# Editing an antibody Fv against a DUF2007 protein

The target is a DUF2007 domain-containing protein from Weeksellaceae, and the sequence used may be just one domain of it. The binding site spans several strands and an adjoining helical surface, mixing hydrophobic and acidic side chains.

Target sequence: MKNPVPVFESESEKEIITVKALLEDAGIAVTDSGADHPKEDNGLASLFVDLPDEARAFKIIDAWLQENESE

Starting Fv: VH: QVQLVQSGAEVKKPGSSVKVSCKASGGTFSSYYIGWVRQAPGQGLEWVGSVYVKYGIANYARKFQGRVTITADKSSNIAYMELTSLRFEDTAVYYCARSLPGGRSKIVGKDERILGVWGQGTTVTVSS VL: QSALTQPPSASGSPGQSVTISCTGTYNDDDSLEGVSWYQQHAGKVPKLMIFEVNKRPSGVPDRFSGSKSGNTASLTVSGLQAEDEADYYCSSYDFDEHELVFGGGTKLTVL

Co-folded model of the target and the binder:
């Protein structure tokens, strides 16, 4: 990963696992902060993608959030 | 309320460097982007770059790539912009701005686009 | 290299409405989804007026509104007042170049 950028943060481990899988299923390489970094500020964990994948990652995450926010 | 206070005006010679600081008072930087925007006399706004303070990850406008370094110290709530190899065209007011929390707090990176709280600006004059 | 085009000036009389346009270079429906508008009075710092096309930060009067159609975003200032005289900038993120882009600015004059 040449230019990692954060795209998603959550205090829910289940959400981190789910969103990471969605991005990886789309062929996007993902790194999470739990692998190499302790939890930061307010207990949030972060997912990182390579800079060229940022726009695609946002679209996938947006679609997933809309499905999960219907409640 | 958060306020951003920037370092004072600078007069520099061509070829030198400047480092502008931006400190939050009444708030924190650690989960925000701090962006840098400049405005040359009589001109519009121009984005220089930003940093996500939590991880120190910076993004720069291509125009400044190789001459600018944007950093942050989350423990002190201070962000910095250093511009090197100064030219007369770099004469401008340099603003820092903290991103606004987006409508979707979980999507990071979109907040970089929304500059909600602005510092007072730092005038940098490049003169021989 | 600005991808956002604004008219250099706009004007209106007190009480009228004025619309300022911001046109992107790419003509697709996804452009300008994250457009923001900033107000800058002479000698003052910029202030965020609108974000995400049509959202107002707390403290911004509802006579400031935003919209978009295709690759053109619009800021509408209704009930014009003298203090609305300022420069107005749109901004949007360029996903291909990974930079925040500002329009060239529009000077709004209240007659």
């Amino acid at each position: 990963m040449k230019n990692p950028v954060p795209v998603f943060e959550s205090e829910s481990e289940k959400e981190i696992i789910t969103v990471k899988a969605l991005l990886e299923d789309a062929g996007i390489a993902v790194t999470d902060s739990g692998a190499d970094h302790p939890k930061e500020d307010n207990g949030l964990a972060s997912l990182f993608v390579d800079l060229p994948d940022e726009a695609r990652a946002f679209k996938i995450i947006d679609a997933w959030l809309q499905e999960n926010e219907s409640e | 309320q958060v306020q951003l206070v920037q370092s004072g005006a600078e007069v520099k010679k061509p070829g030198s460097s400047v480092k502008v600081s931006c400190k939050a008072s009444g708030g924190t930087f650690s989960s925000y982007y701090i962006g840098w925007v400049r405005q040359a006399p009589g001109q519009g706004l121009e984005w220089v770059g930003s940093v996500y303070v939590k991880y120190g990850i910076a993004n720069y406008a291509r125009k400044f790539q190789g001459r600018v370094t944007i950093t942050a110290d989350k423990s002190s709530n201070i962000a910095y912009m250093e511009l090197t190899s100064l030219r007369f065209e770099d004469t401008a007011v340099y603003y820092c701005a903290r991103s606004l929390p987006g409508g979707r707090s979980k999507i990071v990176g979109k907040d970089e686009r929304i500059l909600g709280v602005w510092g007072q600006g730092t005038t940098v004059t490049v003169s021989s | 290299q600005s991808a956002l085009t604004q008219p250099p000036s706009a004007s209106g009389s007190p009480g009228q409405s004025v619309t300022i346009s911001c046109t992107g270079t790419y003509n697709d429906d996804d452009s300008l989804e994250g457009v923001s508008w900033y107000q800058q009075h002479a000698g003052k710092v910029p202030k965020l007026m609108i974000f995400e096309v049509n959202k107002r930060p707390s403290g911004v009067p509802d006579r400031f509104s935003g919209s978009k159609s295709g690759n053109t975003a619009s800021l509408t200032v209704s009930g014009l007042q003298a203090e609305d005289e300022a420069d107005y900038y749109c901004s949007s993120y360029d996903f291909d170049e990974h930079e925040l882009v500002f329009g060239g600015g529009t000077k709004l004059t209240v007659l």

Binder residues are marked HC (heavy chain) or LC (light chain), and unmarked residues belong to the target. Numbering is sequential along each chain, not by an antibody scheme. Each variant is made from and compared with the reference, the best design so far. All structures and binding effects here are computed and would still need experimental testing.

## 1. HC I107M

In CDR-H3, HC I107 packs against the target's helical residues F58, I61, D62 and L65. Methionine here is predicted to strengthen binding, and the variant becomes the reference.

HC M107 touches the same residues, and its flexible, unbranched chain may fit them more comfortably. Nearby, HC R104 gains packing on D62 and a salt bridge to E69, while HC V108 loses its contacts with V7 and F8.

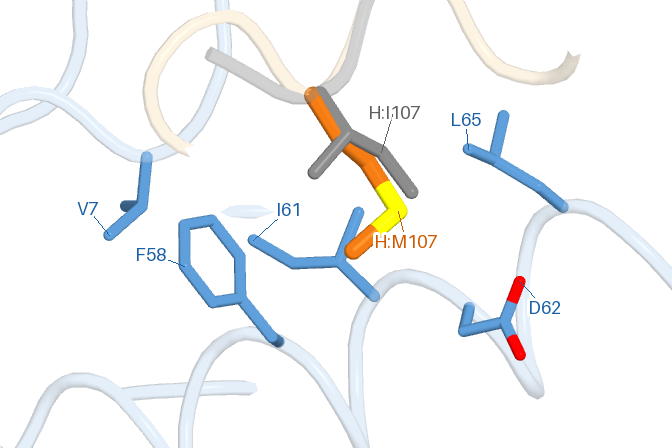
HC I107M beside V7, F58, I61, D62 and L65, with the old side chain gray, the new one orange and target residues blue. Each close-up shows one of several predicted models, with close polar atoms joined by dashes; some don't hold up in repeat predictions, and the text doesn't count them.

## 2. HC K54N

HC K54, in CDR-H2, forms a salt bridge with E9, rests against D41 and hydrogen-bonds to the L44 backbone. With asparagine, the modelled interface deteriorates, so lysine stays.

HC N54 only grazes E9, and HC R104 loses its bridge to E69. A short, neutral amide probably lacks both the reach and the charge for this acidic patch.

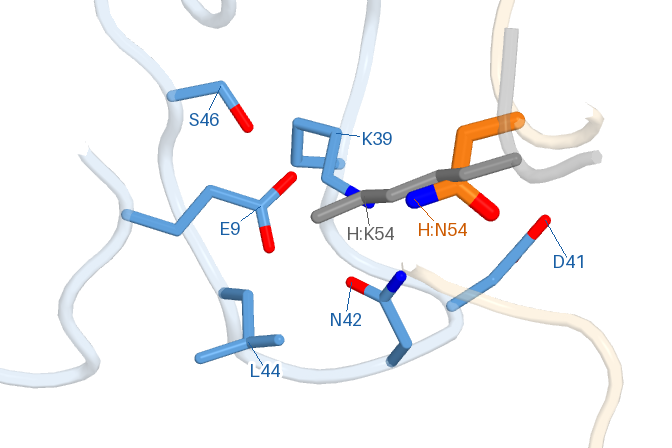
HC K54N with target E9, D41 and L44.

## 3. HC G109Y

HC G109, in CDR-H3, makes only glancing contact with P6 and F58. The tyrosine variant is less likely to bind, by the model, and is set aside.

The new ring packs on F58, but HC R104 loses contacts along the helix, and LC E33 ends up near the like-charged D62. The added bulk may shift the surrounding loops.

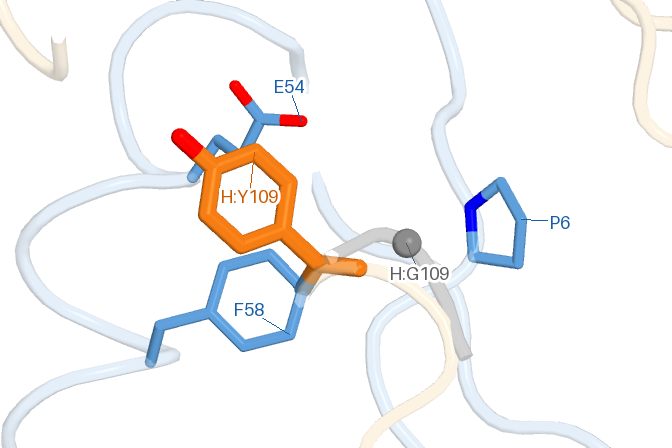
HC G109Y with target P6, E54 and F58.

## 4. HC Y55T

HC Y55 of CDR-H2 lies across S33, H37, S46 and F48 and hydrogen-bonds to S46. Threonine is predicted to weaken binding, leaving the reference unchanged.

HC T55 retains only F48, and HC R104 loses its salt bridge to D62. Threonine has a hydroxyl too, but seems too short to deliver it to S46 or cover the same surface.

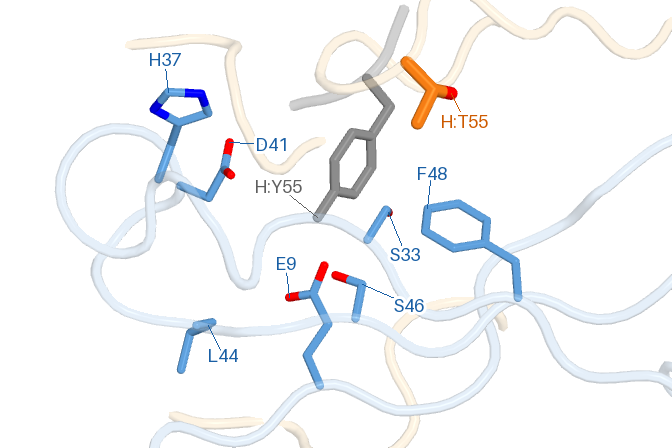
HC Y55T with target S33, H37, S46 and F48.

## 5. HC K110M

In the reference, HC K110 of CDR-H3 packs against F58. The modelled interface improves with methionine, and this edit is carried forward alongside HC I107M.

HC M110 keeps the F58 contact, and LC L32 now settles against F58, K59 and D62, although HC R104 gives up L65, Q66 and E69. An uncharged side chain probably suits the aromatic surface better and may let the light chain close in.

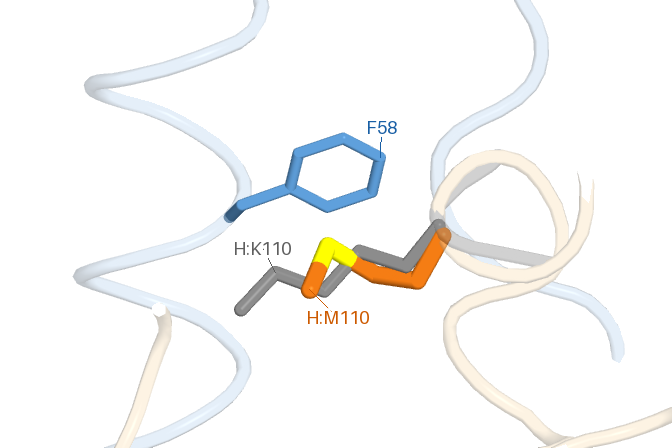
HC K110M next to target F58.

## 6. HC Y52F

HC Y52, in CDR-H2, packs against P6 and E9 and donates a hydrogen bond to E9. Phenylalanine makes the design far less likely to bind, by the model, and is not kept.

The variant has no reliable predicted binding pose, so its contacts cannot be read. Since only the hydroxyl is removed, the bond to E9 is probably an important anchor.

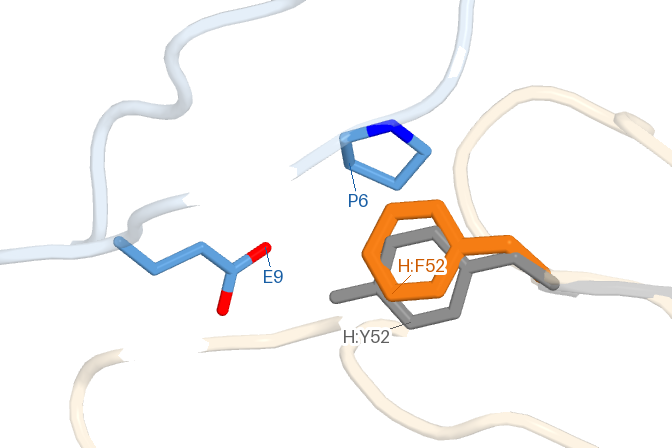
HC Y52F with target P6 and E9.

## 7. LC H98F

In CDR-L3, LC H98 touches L51 and hydrogen-bonds to E54. A phenylalanine here is predicted to weaken binding sharply, and histidine is retained.

The model cannot place this variant on the target with confidence. Phenylalanine could plausibly pack on L51, but it has no polar group to offer E54, which may be the cost.

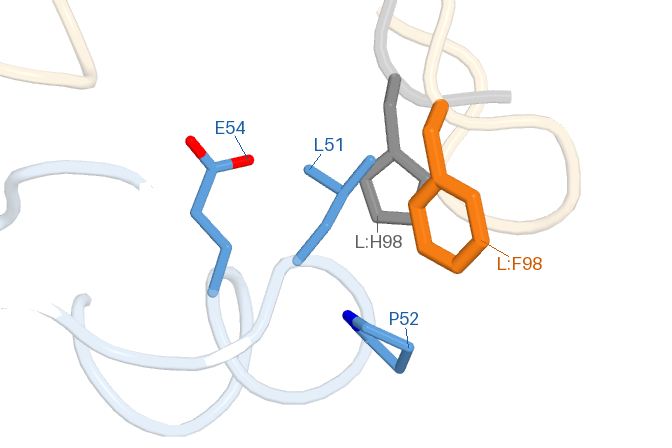
LC H98F with target L51, P52 and E54.

## 8. HC K106Y

HC K106 of CDR-H3 packs on F8, pairs backbone to backbone with E9 and forms a salt bridge with E15. With tyrosine the modelled interface deteriorates greatly, and the edit is dropped.

HC Y106 preserves the F8 contact and the backbone bond, and also reaches L65. The E15 bridge is gone, however, suggesting that charge is worth more here than extra packing.

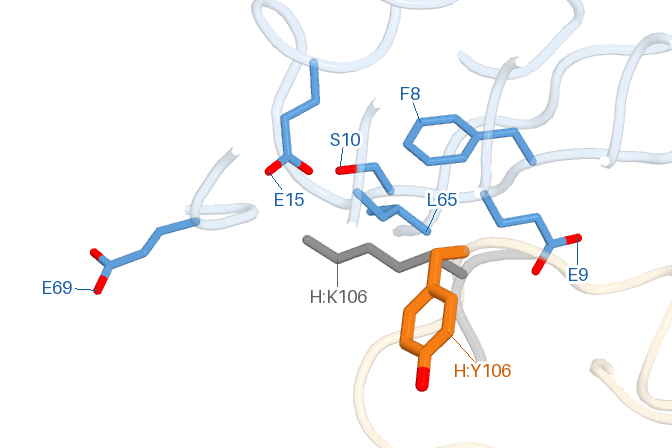
HC K106Y with target F8, E9, E15 and L65.

## 9. HC M107I

This edit restores the starting isoleucine, now with HC M110 present, where HC M107 contacts F58, I61, D62 and L65. The variant is much less likely to bind, by the model, so methionine stays.

Isoleucine again touches the same residues, but LC L32 loses F58, K59 and D62. Both comparisons at this position favor methionine, perhaps because a branched side chain changes how the loop seats on the helix.

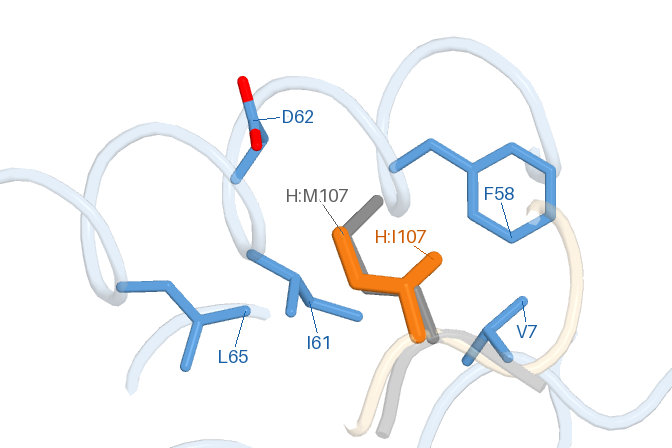
HC M107I with target F58, I61, D62 and L65.

## 10. HC R113D

HC R113, in CDR-H3, only brushes F58. Reversing its charge is predicted to weaken binding substantially, and the reference stands.

HC D113 makes no lasting contact with the target, so direct contacts do not explain the loss. Negative charge may be unwelcome near an acidic target, or the arginine may support the loop's shape.

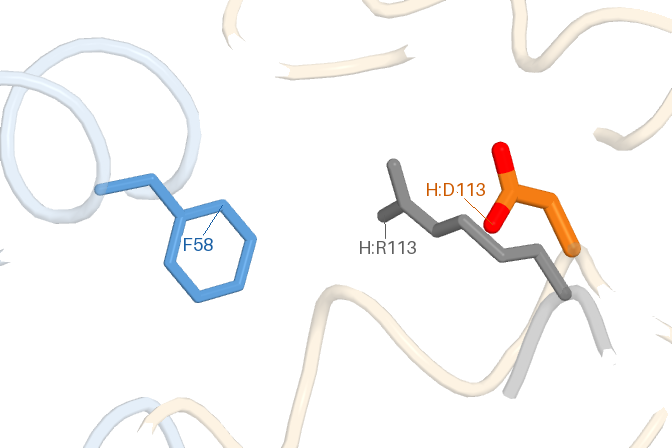
HC R113D near target F58.

## 11. HC G109L

Leucine replaces HC G109, which lightly touches P6 and F58. The modelled interface deteriorates markedly, and glycine remains.

HC L109 packs against E54 and F58, but LC L32 loses F58 and K59. As with tyrosine, new local packing comes with losses elsewhere, hinting that a side chain here disturbs the fit.

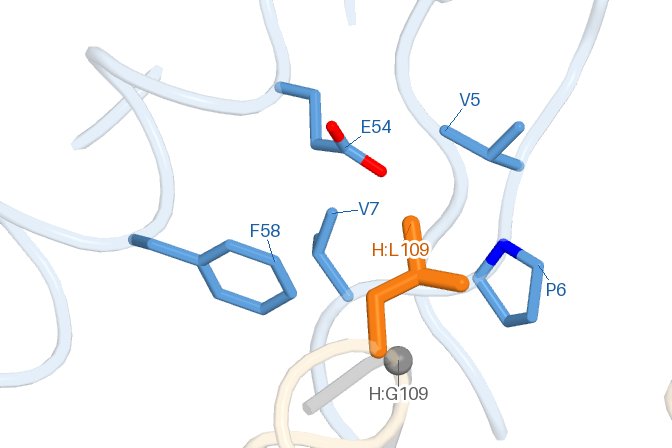
HC G109L with target P6, E54 and F58.

## 12. LC Y93G

LC Y93 of CDR-L3 both packs against E54 and hydrogen-bonds to it. By the model, the glycine variant is far less likely to bind, and it is discarded.

No dependable pose emerges. Glycine removes the ring and hydroxyl together and may also loosen the loop, so these effects cannot be separated.

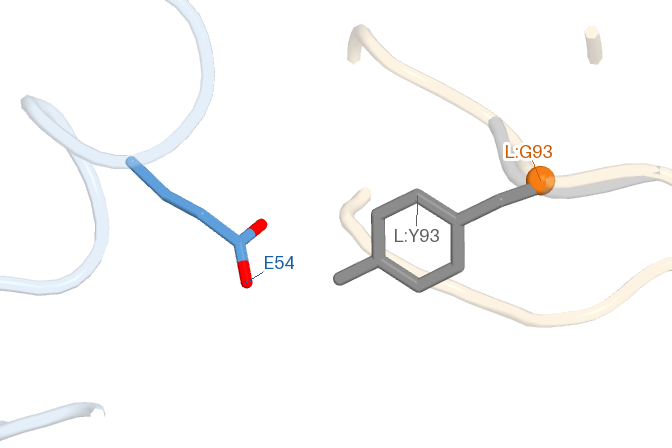
LC Y93G near target E54, with the variant overlaid on the reference pose.

## 13. LC F95Y

LC F95, also in CDR-L3, sits against A55 and F58. Tyrosine leaves predicted binding about the same, and the reference keeps phenylalanine.

LC Y95 holds on to A55 but no longer packs on F58. The position appears to tolerate a hydroxyl without benefiting from it.

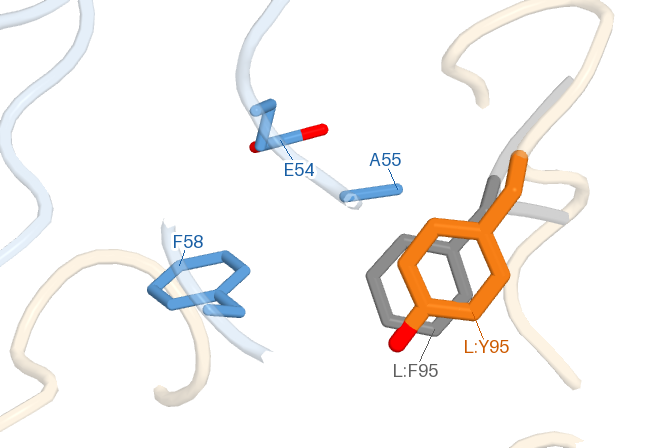
LC F95Y with target E54, A55 and F58.

## 14. HC G109S

Serine is now placed at HC G109, whose contact with P6 and F58 is slight. This edit is predicted to weaken binding greatly and is not adopted.

HC S109 hydrogen-bonds to the P6 backbone and packs on F58, while LC L32 loses D62. These contacts hardly account for so large a drop. With small polar, aliphatic and aromatic replacements all faring worse, the loop may need a backbone conformation or close approach that glycine best allows.

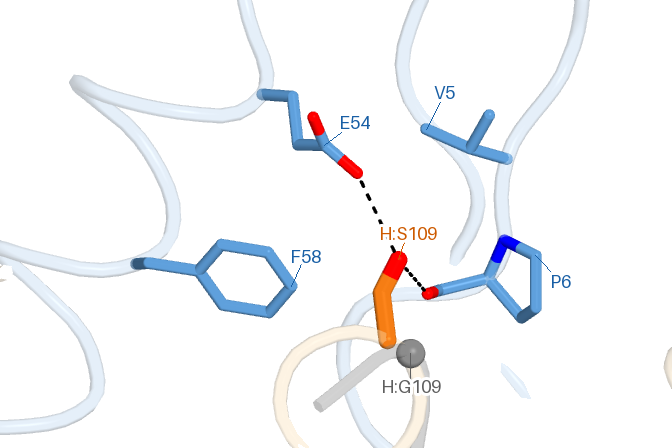
HC G109S with target P6, E54 and F58.

## 15. HC E112K

HC E112, in CDR-H3, lies close to the target's E54, putting negative charges side by side. With lysine the modelled interface improves greatly, and the variant becomes the reference.

HC K112 forms a salt bridge with E54. LC H98 adds packing on E54, HC Y55 on S33 and LC L32 on A55, though LC L32 loses D62. Turning repulsion into attraction is the likely source of the gain.

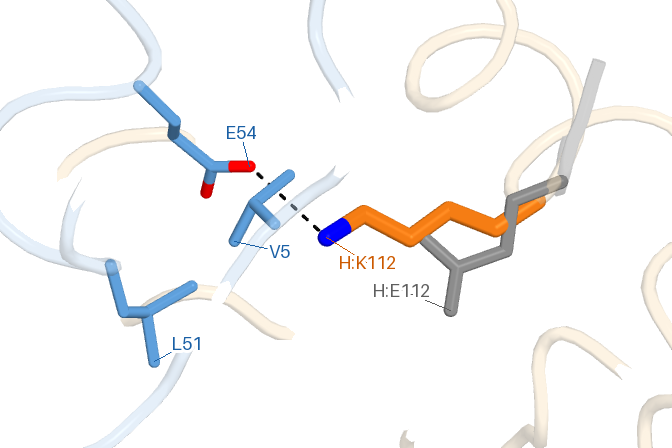
HC E112K with target V5, L51 and E54.

## The resulting design

The best design carries HC I107M, HC K110M and HC E112K, all in CDR-H3. Its interface is modelled with confidence, and it is predicted to bind much more strongly than the starting Fv.

Final Fv: VH: QVQLVQSGAEVKKPGSSVKVSCKASGGTFSSYYIGWVRQAPGQGLEWVGSVYVKYGIANYARKFQGRVTITADKSSNIAYMELTSLRFEDTAVYYCARSLPGGRSKMVGMDKRILGVWGQGTTVTVSS VL: QSALTQPPSASGSPGQSVTISCTGTYNDDDSLEGVSWYQQHAGKVPKLMIFEVNKRPSGVPDRFSGSKSGNTASLTVSGLQAEDEADYYCSSYDFDEHELVFGGGTKLTVL

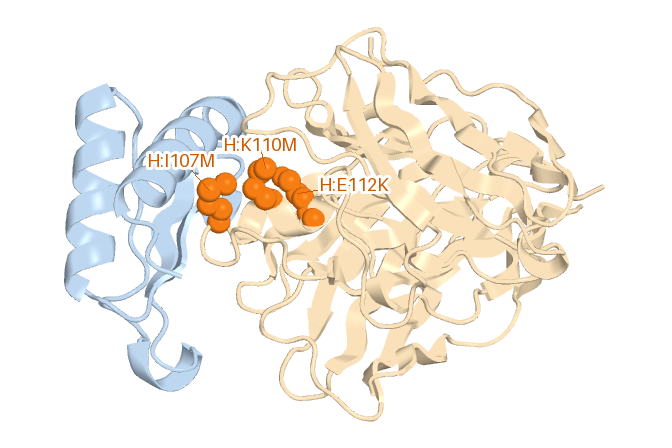
The whole final complex, with the target pale blue, the binder pale orange and side chains that differ from the start as orange spheres.

## What this target wants from a binder

The predictions favor positive charge facing the target's acidic residues: HC K54 at E9 and D41, HC K106 at E15, and HC K112 at E54. They also favor polar rings that supply hydrogen bonds, with HC Y52 at E9, HC Y55 at S46, and LC Y93 and LC H98 at E54.

On the helical patch around F58, the model prefers methionine to isoleucine at HC 107 and to lysine at HC 110. LC 95 accepts either phenylalanine or tyrosine, while HC 109 does best as glycine, which in the final design makes a backbone hydrogen bond with P6.

The predictions argue against acidic residues at HC 112 or HC 113, side chains at HC 109, and shortening or stripping the groups that meet E9, S46 and E54. Extra packing is not expected to help when it costs a salt bridge or disturbs neighboring contacts.